# A Helical Minibinder for the Fcα/μ Receptor

The target is the mammalian high affinity immunoglobulin alpha and immunoglobulin mu Fc receptor, which recognizes IgA and IgM.

Target sequence: MGETPTKPEEQKVTSERTGWKTPLLLTLCLLQAANALKGPRLVSGEPGGAVTITCHYAPTSVNRHQRKYWCRLGPPNWICRTIVSTNHYTHLQYHGRATLEDFPWSSMFVVRLSQLSPMDEGCYRCGIGSRNDMLFFSVNLTVSTGLFQKRKASLGS

Starting minibinder, 63 residues: MSPAERHRLAERLEMLYDRLAQLRLRYRRMRASGGASRAALESVRRQIRATEAEIAEVRRRLQ

Folding the sequences together gives this model.
Amino acid sequence: MGETPTKPEEQKVTSERTGWKTPLLLTLCLLQAANALKGPRLVSGEPGGAVTITCHYAPTSVNRHQRKYWCRLGPPNWICRTIVSTNHYTHLQYHGRATLEDFPWSSMFVVRLSQLSPMDEGCYRCGIGSRNDMLFFSVNLTVSTGLFQKRKASLGS
Amino acid sequence: MSPAERHRLAERLEMLYDRLAQLRLRYRRMRASGGASRAALESVRRQIRATEAEIAEVRRRLQ
């Protein structure tokens, strides 16, 4: 009858496995959430302007010392091409306008992309690791003018 | 430095970078228009320099 038996009374096998799996699953979920990167999922900027993305990571020795990167998805959509990383890499098309600064003792890194154009609109990853598909989160970047709102207001008057 | 203070500084840094981007865009647009006075341009340049100084300080504290 208790919380452990699976109906019908297969207590020793089902309850023990269910009980032990429940604490293990909760522990694994908590460990994954504790190591997840955190930051914005949507950022926007204006042509000629800049955006800043802060990527927070768990304060572990591994995370402090691993490669941090910012990459752009596609085409094709399953390849994320590195734009800038902590191993002193900057993609040629982004020289002078993409930077990444790591703050290991604050457990975060900051990405800036300046001189924005509509061509920069797309999906990016902010991540940690030797590959661009290990520990990351995705960021959608939109580029639009504040003049759209002013132009809309002018048309509406 | 406490975790709460780090969080506040990280938020401050983001806000300062956003402010810097807006100020620089404003400055470029004022120069492109040709209608801005020298005093107005210098006022925006002072705000840019002040923002850059605060960014540098926050970056030092976050190191």

The site on the target is a strand surface bearing Ala50, Thr52, Thr54, His56, Glu101, Phe103, Met108, Val110 and Arg112. Two target loops border it, one running from Glu46 to Gly49 and the other carrying Trp105 and Ser106. The binder lays helix 1 across this surface, with the end of helix 2 alongside.

All structures and binding effects described here are computed, not measured. Each trial alters the working design, the best sequence so far, and is compared with it. Below, target residues are labelled as such, and all others belong to the binder.

## The strand face and the start of helix 1

In trial 1, the binder with L13W/R59M is predicted to bind far less avidly than the starting design. Leu13 and Arg59 both rest against target Phe103, and Arg59 forms a salt bridge with target Glu101. The variant has no reliable binding geometry. Crowding by tryptophan, loss of the charge pair, or both could be responsible.

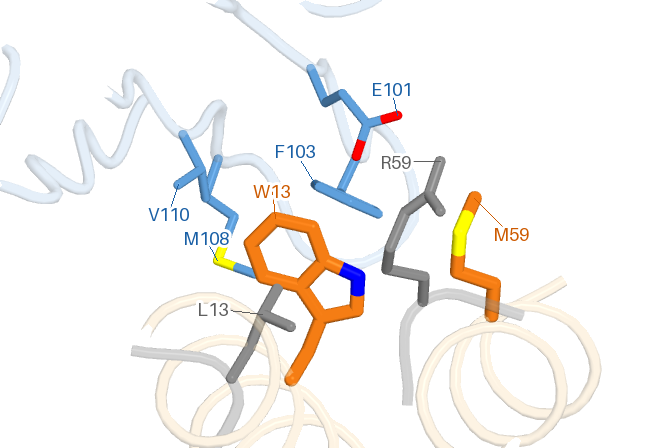
L13W/R59M beside target Glu101, Phe103, Met108 and Val110, with old side chains gray, new ones orange and target residues blue. Each close-up shows one of several predicted models, with close polar atoms joined by dashes; some don't hold up in repeat predictions, and the text doesn't count them.

The next substitution, M1K, is predicted to favor complex formation. Neither methionine nor lysine holds a steady contact with the target from this terminal position, so the contacts do not explain the gain. Lys1 enters the working design.

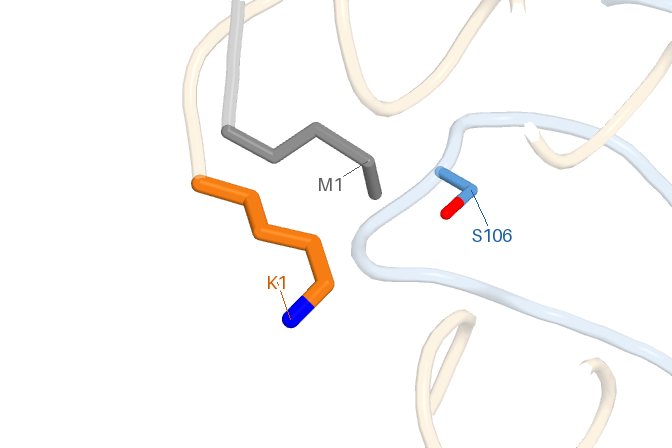
M1K with target Ser106.

For R6L/E14K, the computed verdict is strongly stabilizing for binding. Arg6 lies against target Trp105 and hydrogen-bonds to its backbone, whereas Leu6 meets target Ser106. Lys14 gives up the hydrogen bond from Glu14 to target Thr54 but lies across both target Thr52 and Thr54, where its methylene chain may suit the threonine methyl groups. Elsewhere, Arg59 loses packing with target Glu101, and Leu62 with target Met108. Both substitutions are kept, although their contributions cannot be separated.

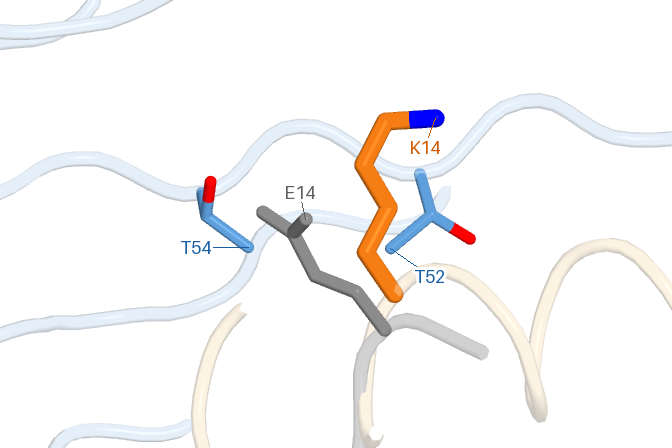
E14K beside target Thr52 and Thr54.

Consider A10H/K14Y. Relative to the working design, predicted affinity is greatly lowered. Ala10 normally sits against target Met108 and Lys14 against the target threonines, but the variant cannot be placed with confidence. Two rings may demand more room than this face of the helix offers.

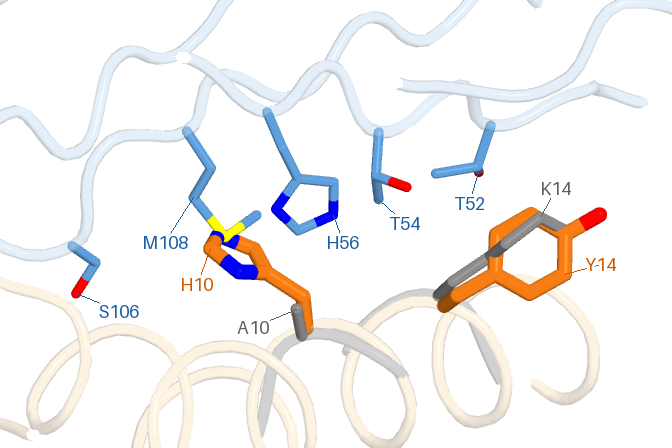
A10H/K14Y laid onto the earlier pose, with target Thr52, Thr54, His56, Ser106 and Met108.

With L13F/L62T, the binder is expected to bind much less avidly. Both leucines touch target Phe103, and Leu62 also meets target Ser106. No dependable complex emerges. Phenylalanine adds rigid bulk while threonine removes nonpolar surface, and either could spoil the fit around the target ring.

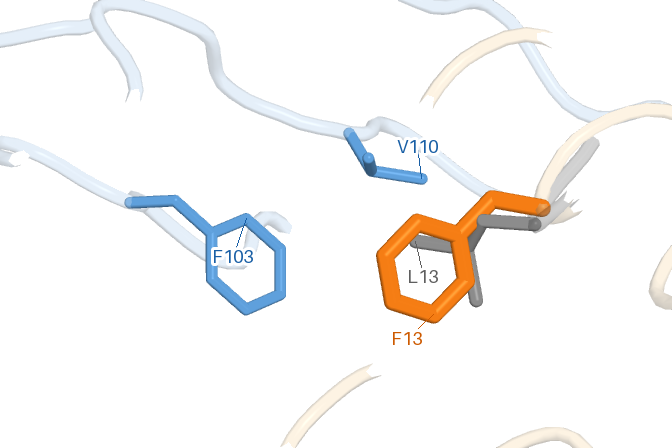
L13F superimposed on the earlier pose, with target Phe103 and Val110.

## The bordering loops and the strands between them

The binder with K14E/L25K should, by prediction, bind less avidly than the working design. Leu25 lies against target Glu46 and Gly48, while Lys25 forms a salt bridge with target Glu46 and a hydrogen bond to the backbone of target Pro47. Glu14 hydrogen-bonds to target Thr54 again. However, Arg29 loses its own bridge to target Glu46, Leu13 leaves target Phe103, and Tyr17 leaves target Val110. The new polar bonds apparently fail to repay these losses, even though Leu62 regains target Met108.

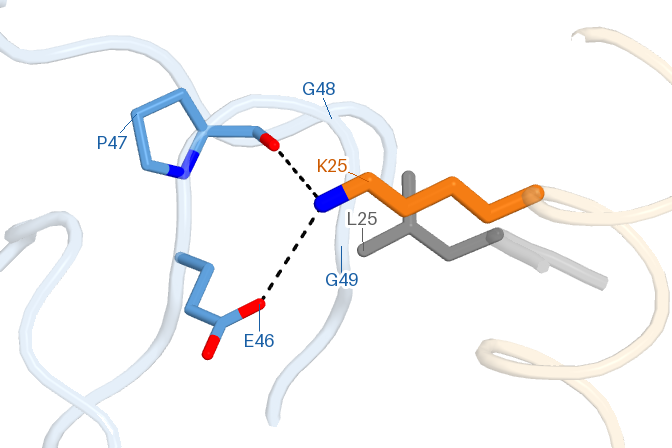
L25K beside the target loop from Glu46 to Gly49.

A21M/L62V is computed to disfavor complex formation strongly. In the working design, Ala21 faces target Ala50, and Leu62 reaches target Phe103 and Ser106. The variant finds no convincing placement. Methionine may overfill the space between the alanines, or the shorter, β-branched valine may fall short of its partners.

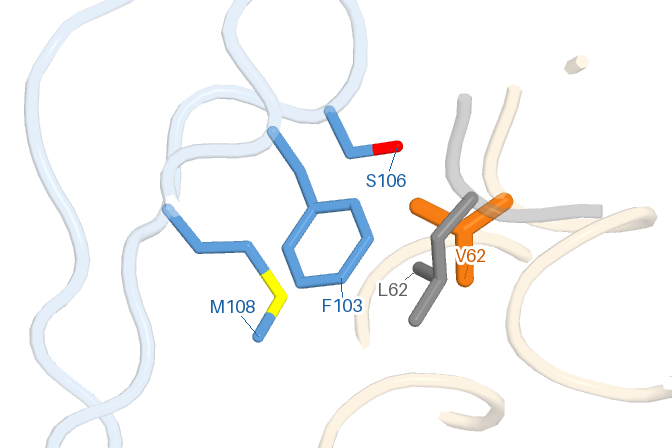
L62V laid onto the earlier pose, with target Phe103, Ser106 and Met108.

For K14E/Q22N, the predicted effect on binding is strongly destabilizing. Glu14 trades contact with target Thr52 for a hydrogen bond to target Thr54 and a salt bridge with target Lys152, outside the main site. Gln22 hydrogen-bonds to target Glu46, but Asn22, one methylene shorter, has no steady partner. Both returns to Glu14 fare poorly, though neither isolates it.

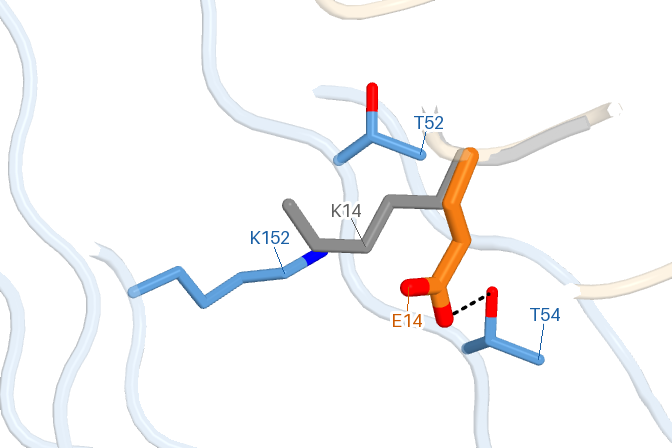
K14E with target Thr52, Thr54 and Lys152.

Now take A10D/D18M, for which modelled affinity falls far below that of the working design. The binder adopts a different pose. Where Ala10 touches target Met108, Asp10 meets target Phe103 and Trp105 and hydrogen-bonds to the target loop at Trp105 and Ser106. Met18 loses the glancing contact of Asp18 with target Thr52. A carboxylate is costly to bury against methionine, which may explain the shift toward polar partners.

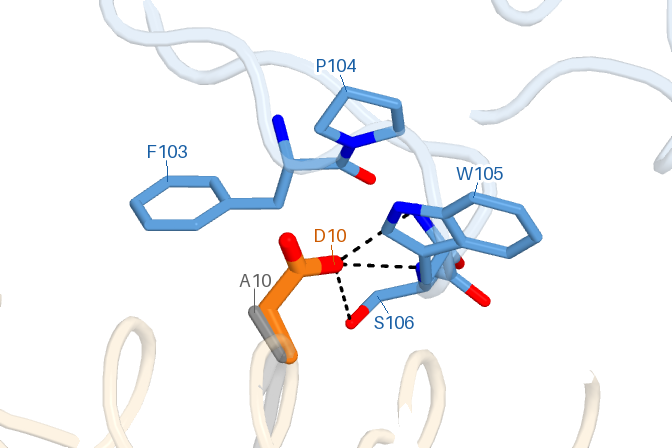
A10D with target Phe103, Pro104, Trp105 and Ser106, the old binder laid onto the new pose.

With L6N/L13F, the prediction is much weaker binding. The leucines contact target Ser106 and Phe103 respectively, and their replacements yield no trustworthy arrangement. This second setback involving Phe13 suggests limited room there, although asparagine, a poor helix former, could also contribute.

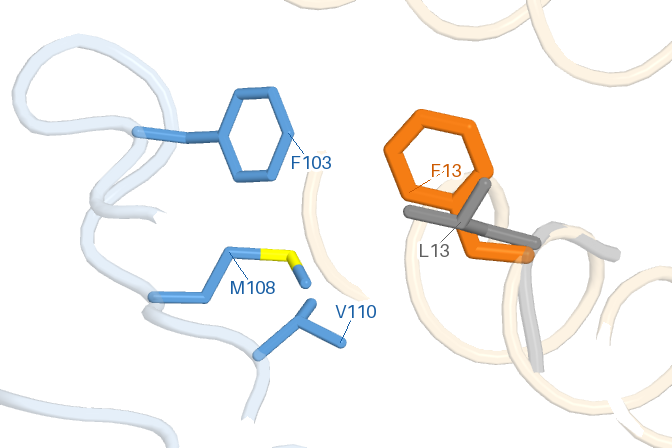
L13F overlaid on the earlier pose, with target Phe103, Met108 and Val110.

The binder with Y17R is expected to bind far less avidly than the working design. Tyr17 spans target Thr52, Val110 and Arg112, and replacing it alone leaves no well-defined complex. Arginine probably fits badly because it removes a broad aromatic surface and brings positive charge toward target Arg112.

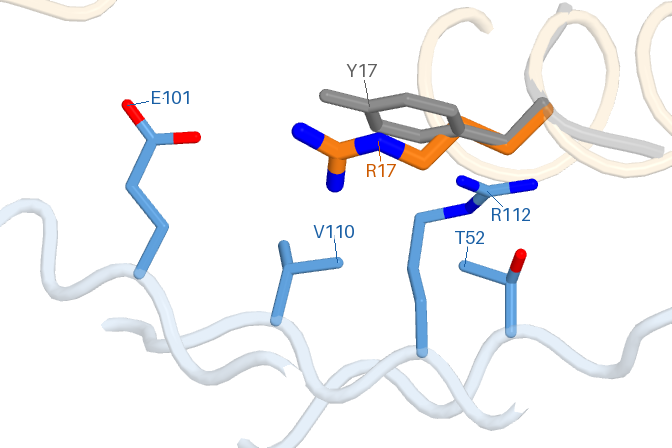
Y17R laid onto the earlier pose, with target Thr52, Glu101, Val110 and Arg112.

L6F/R24K is predicted to disfavor association heavily. Leu6 rests on target Ser106, while Arg24 lies near the like charge of target Arg112. The variant's position is uncertain. Lysine retains the potential repulsion, and phenylalanine may be too bulky beside the loop, but neither is tested alone.

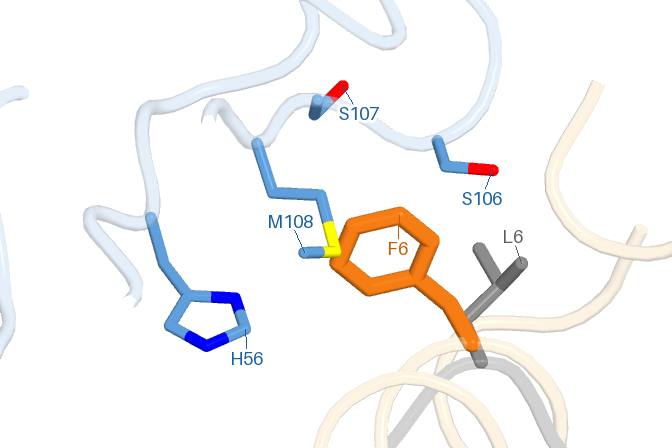
L6F superimposed on the earlier pose, with target His56, Ser106, Ser107 and Met108.

The computed verdict on L25K/R29L is a large destabilization of binding. Lys25 takes over the salt bridge to target Glu46, and Leu29 makes no lasting contact. The charge pair is thus merely relocated, while the packing of Leu25 against the target loop disappears. New contacts from Asp18 to target Thr52 and from Arg59 to target Glu101 seem insufficient to compensate.

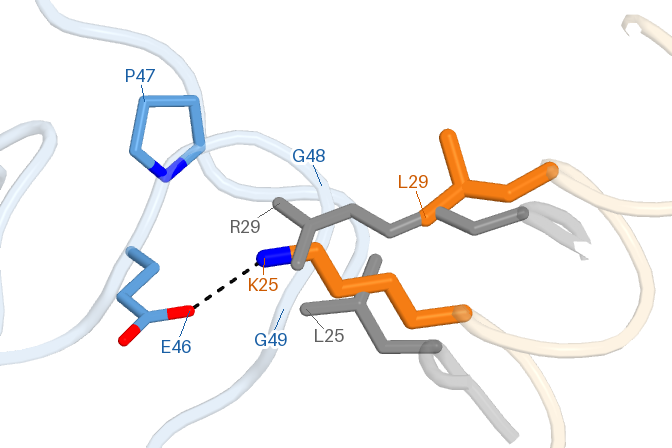
L25K/R29L beside target Glu46, Pro47, Gly48 and Gly49.

## Along the contact face of helix 1

Consider L6V/H7L. Relative to the working design, predicted affinity is raised. Val6 preserves the contact with target Ser106, and Leu7 grazes target His56, whereas His7 has no steady partner. Lys1 gains a hydrogen bond to target Ser106 and Leu62 recovers target Met108, although Tyr17 loses target Val110. The benefit may come from a small resettling of the binder. Both substitutions join the working design.

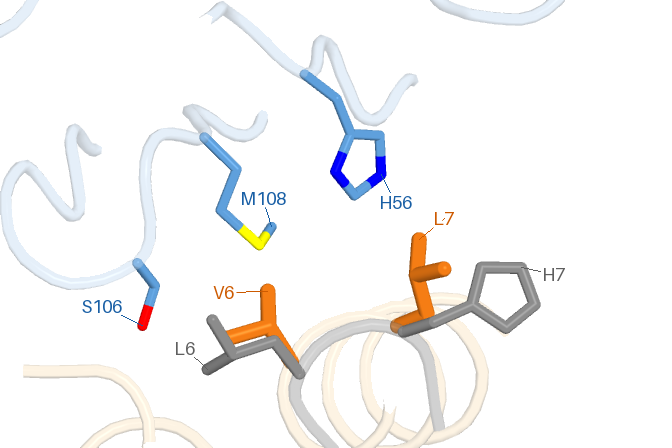
L6V/H7L with target His56, Ser106 and Met108.

With Y17H/A21G, the modelled binder may well bind far less avidly. Tyr17 now covers target Thr52 and Arg112, and Ala21 meets target Ala50. The variant has no reliable placement. Both replacements shrink the packing surface, and glycine may also loosen the helix.

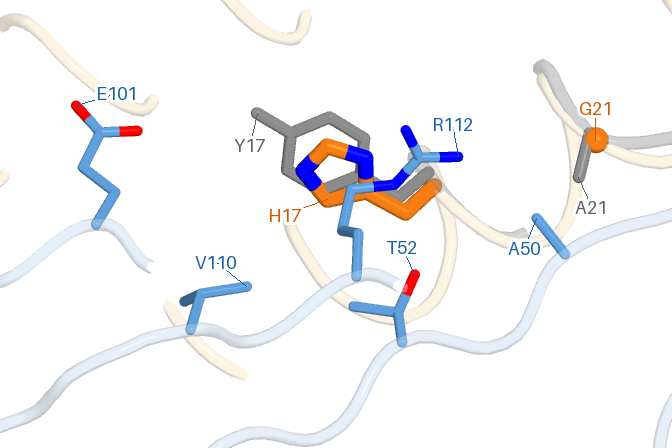
Y17H/A21G laid onto the earlier pose, with target Ala50, Thr52, Glu101, Val110 and Arg112.

The binder with A10L alone is predicted to bind much more weakly than the working design. Alanine fits against target Met108, whereas leucine gives no credible complex. Since both are nonpolar, size is the likely problem, a reading consistent with the earlier histidine and aspartate variants.

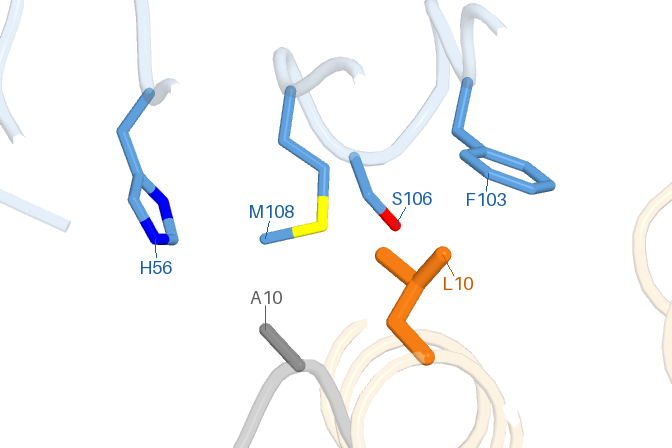
A10L with target His56, Phe103, Ser106 and Met108.

L25F is expected to disfavor complex formation sharply. In place of leucine's packing against target Glu46 and Gly48, Phe25 only brushes target Pro47 and Gly48. Gln22 and Arg29 both lose their bonds to target Glu46. Together with the lysine variants, this suggests that leucine's shape seats the target loop where neighboring polar residues can reach it.

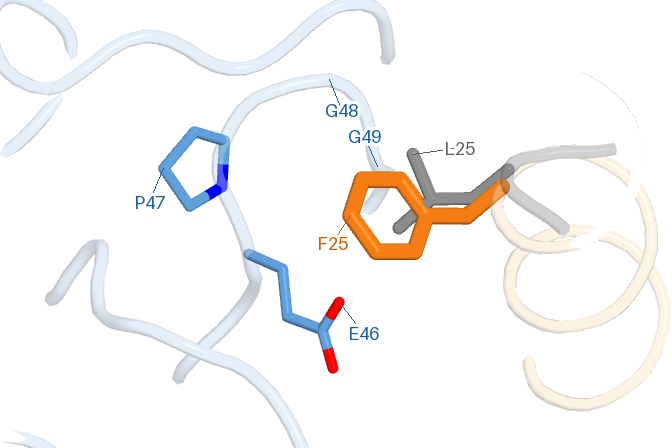
L25F beside the target loop from Glu46 to Gly49.

## Helix 2 and target Phe103

For L62H/Q63E, the computed effect on binding is severely destabilizing. Leu62 contacts target Phe103 and Met108 and makes a backbone hydrogen bond to target Ser106, while Gln63 also leans on target Phe103. The variant cannot be positioned reliably, perhaps because a polar ring and a carboxylate suit this nonpolar patch poorly.

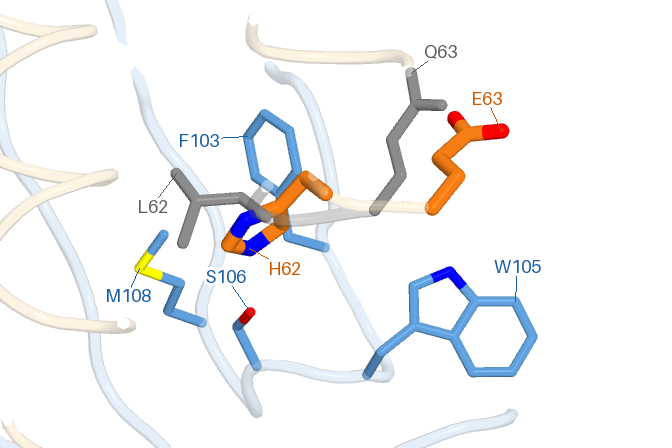
L62H/Q63E with target Phe103, Trp105, Ser106 and Met108.

Take L62E by itself: predicted affinity drops far below that of the working design. No clear binding geometry remains. Glutamate could in principle keep the backbone hydrogen bond, so the likely cause is charge replacing hydrocarbon against target Phe103 and Met108.

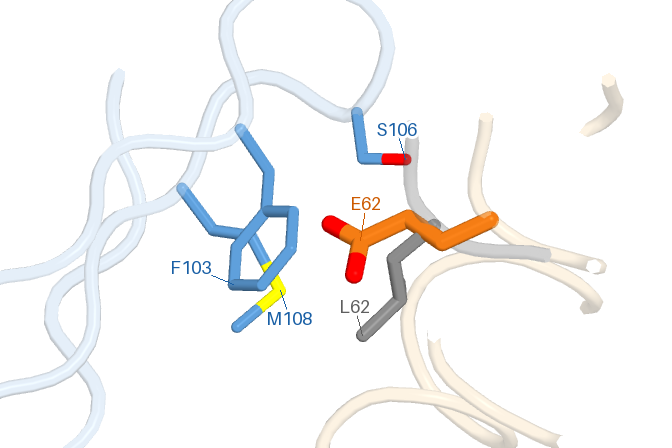
L62E overlaid on the earlier pose, with target Phe103, Ser106 and Met108.

## The interface as a whole

The best design comes from trial 14 and carries M1K/R6V/H7L/E14K relative to the start. It is predicted to bind far better than the starting design, with a confidently modelled interface.

Final sequence: KSPAEVLRLAERLKMLYDRLAQLRLRYRRMRASGGASRAALESVRRQIRATEAEIAEVRRRLQ

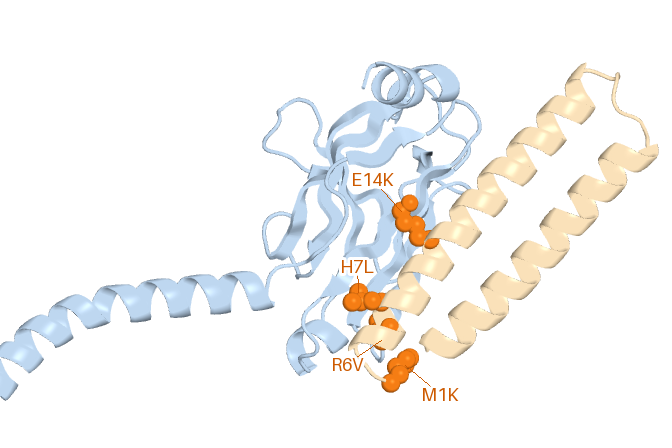
The final complex, with the target pale blue, the binder pale orange and side chains that differ from the start as orange spheres.

The predictions favor a closely fitted nonpolar center: a small Ala10 against target Met108, leucines at 13 and 62 around target Phe103, and the aromatic Tyr17 across target Thr52 and Arg112. Leu25 suits the target loop at Glu46, with Gln22 and Arg29 supplying polar partners for that glutamate. Single substitutions support the choices at 10, 17, 25 and 62. The evidence for the others, as for a small Ala21 and for Arg59 opposite target Glu101, comes from paired changes.

Predicted gains lie toward the binder's amino terminus, with lysine at 1 and, within pairs, aliphatic residues at 6 and 7 and lysine at 14. The predictions argue against extra bulk at 10, 13 or 25, positive charge at 17, and polar or shorter side chains at 62. They also discourage adding hydrogen bonds or salt bridges at the expense of existing packing.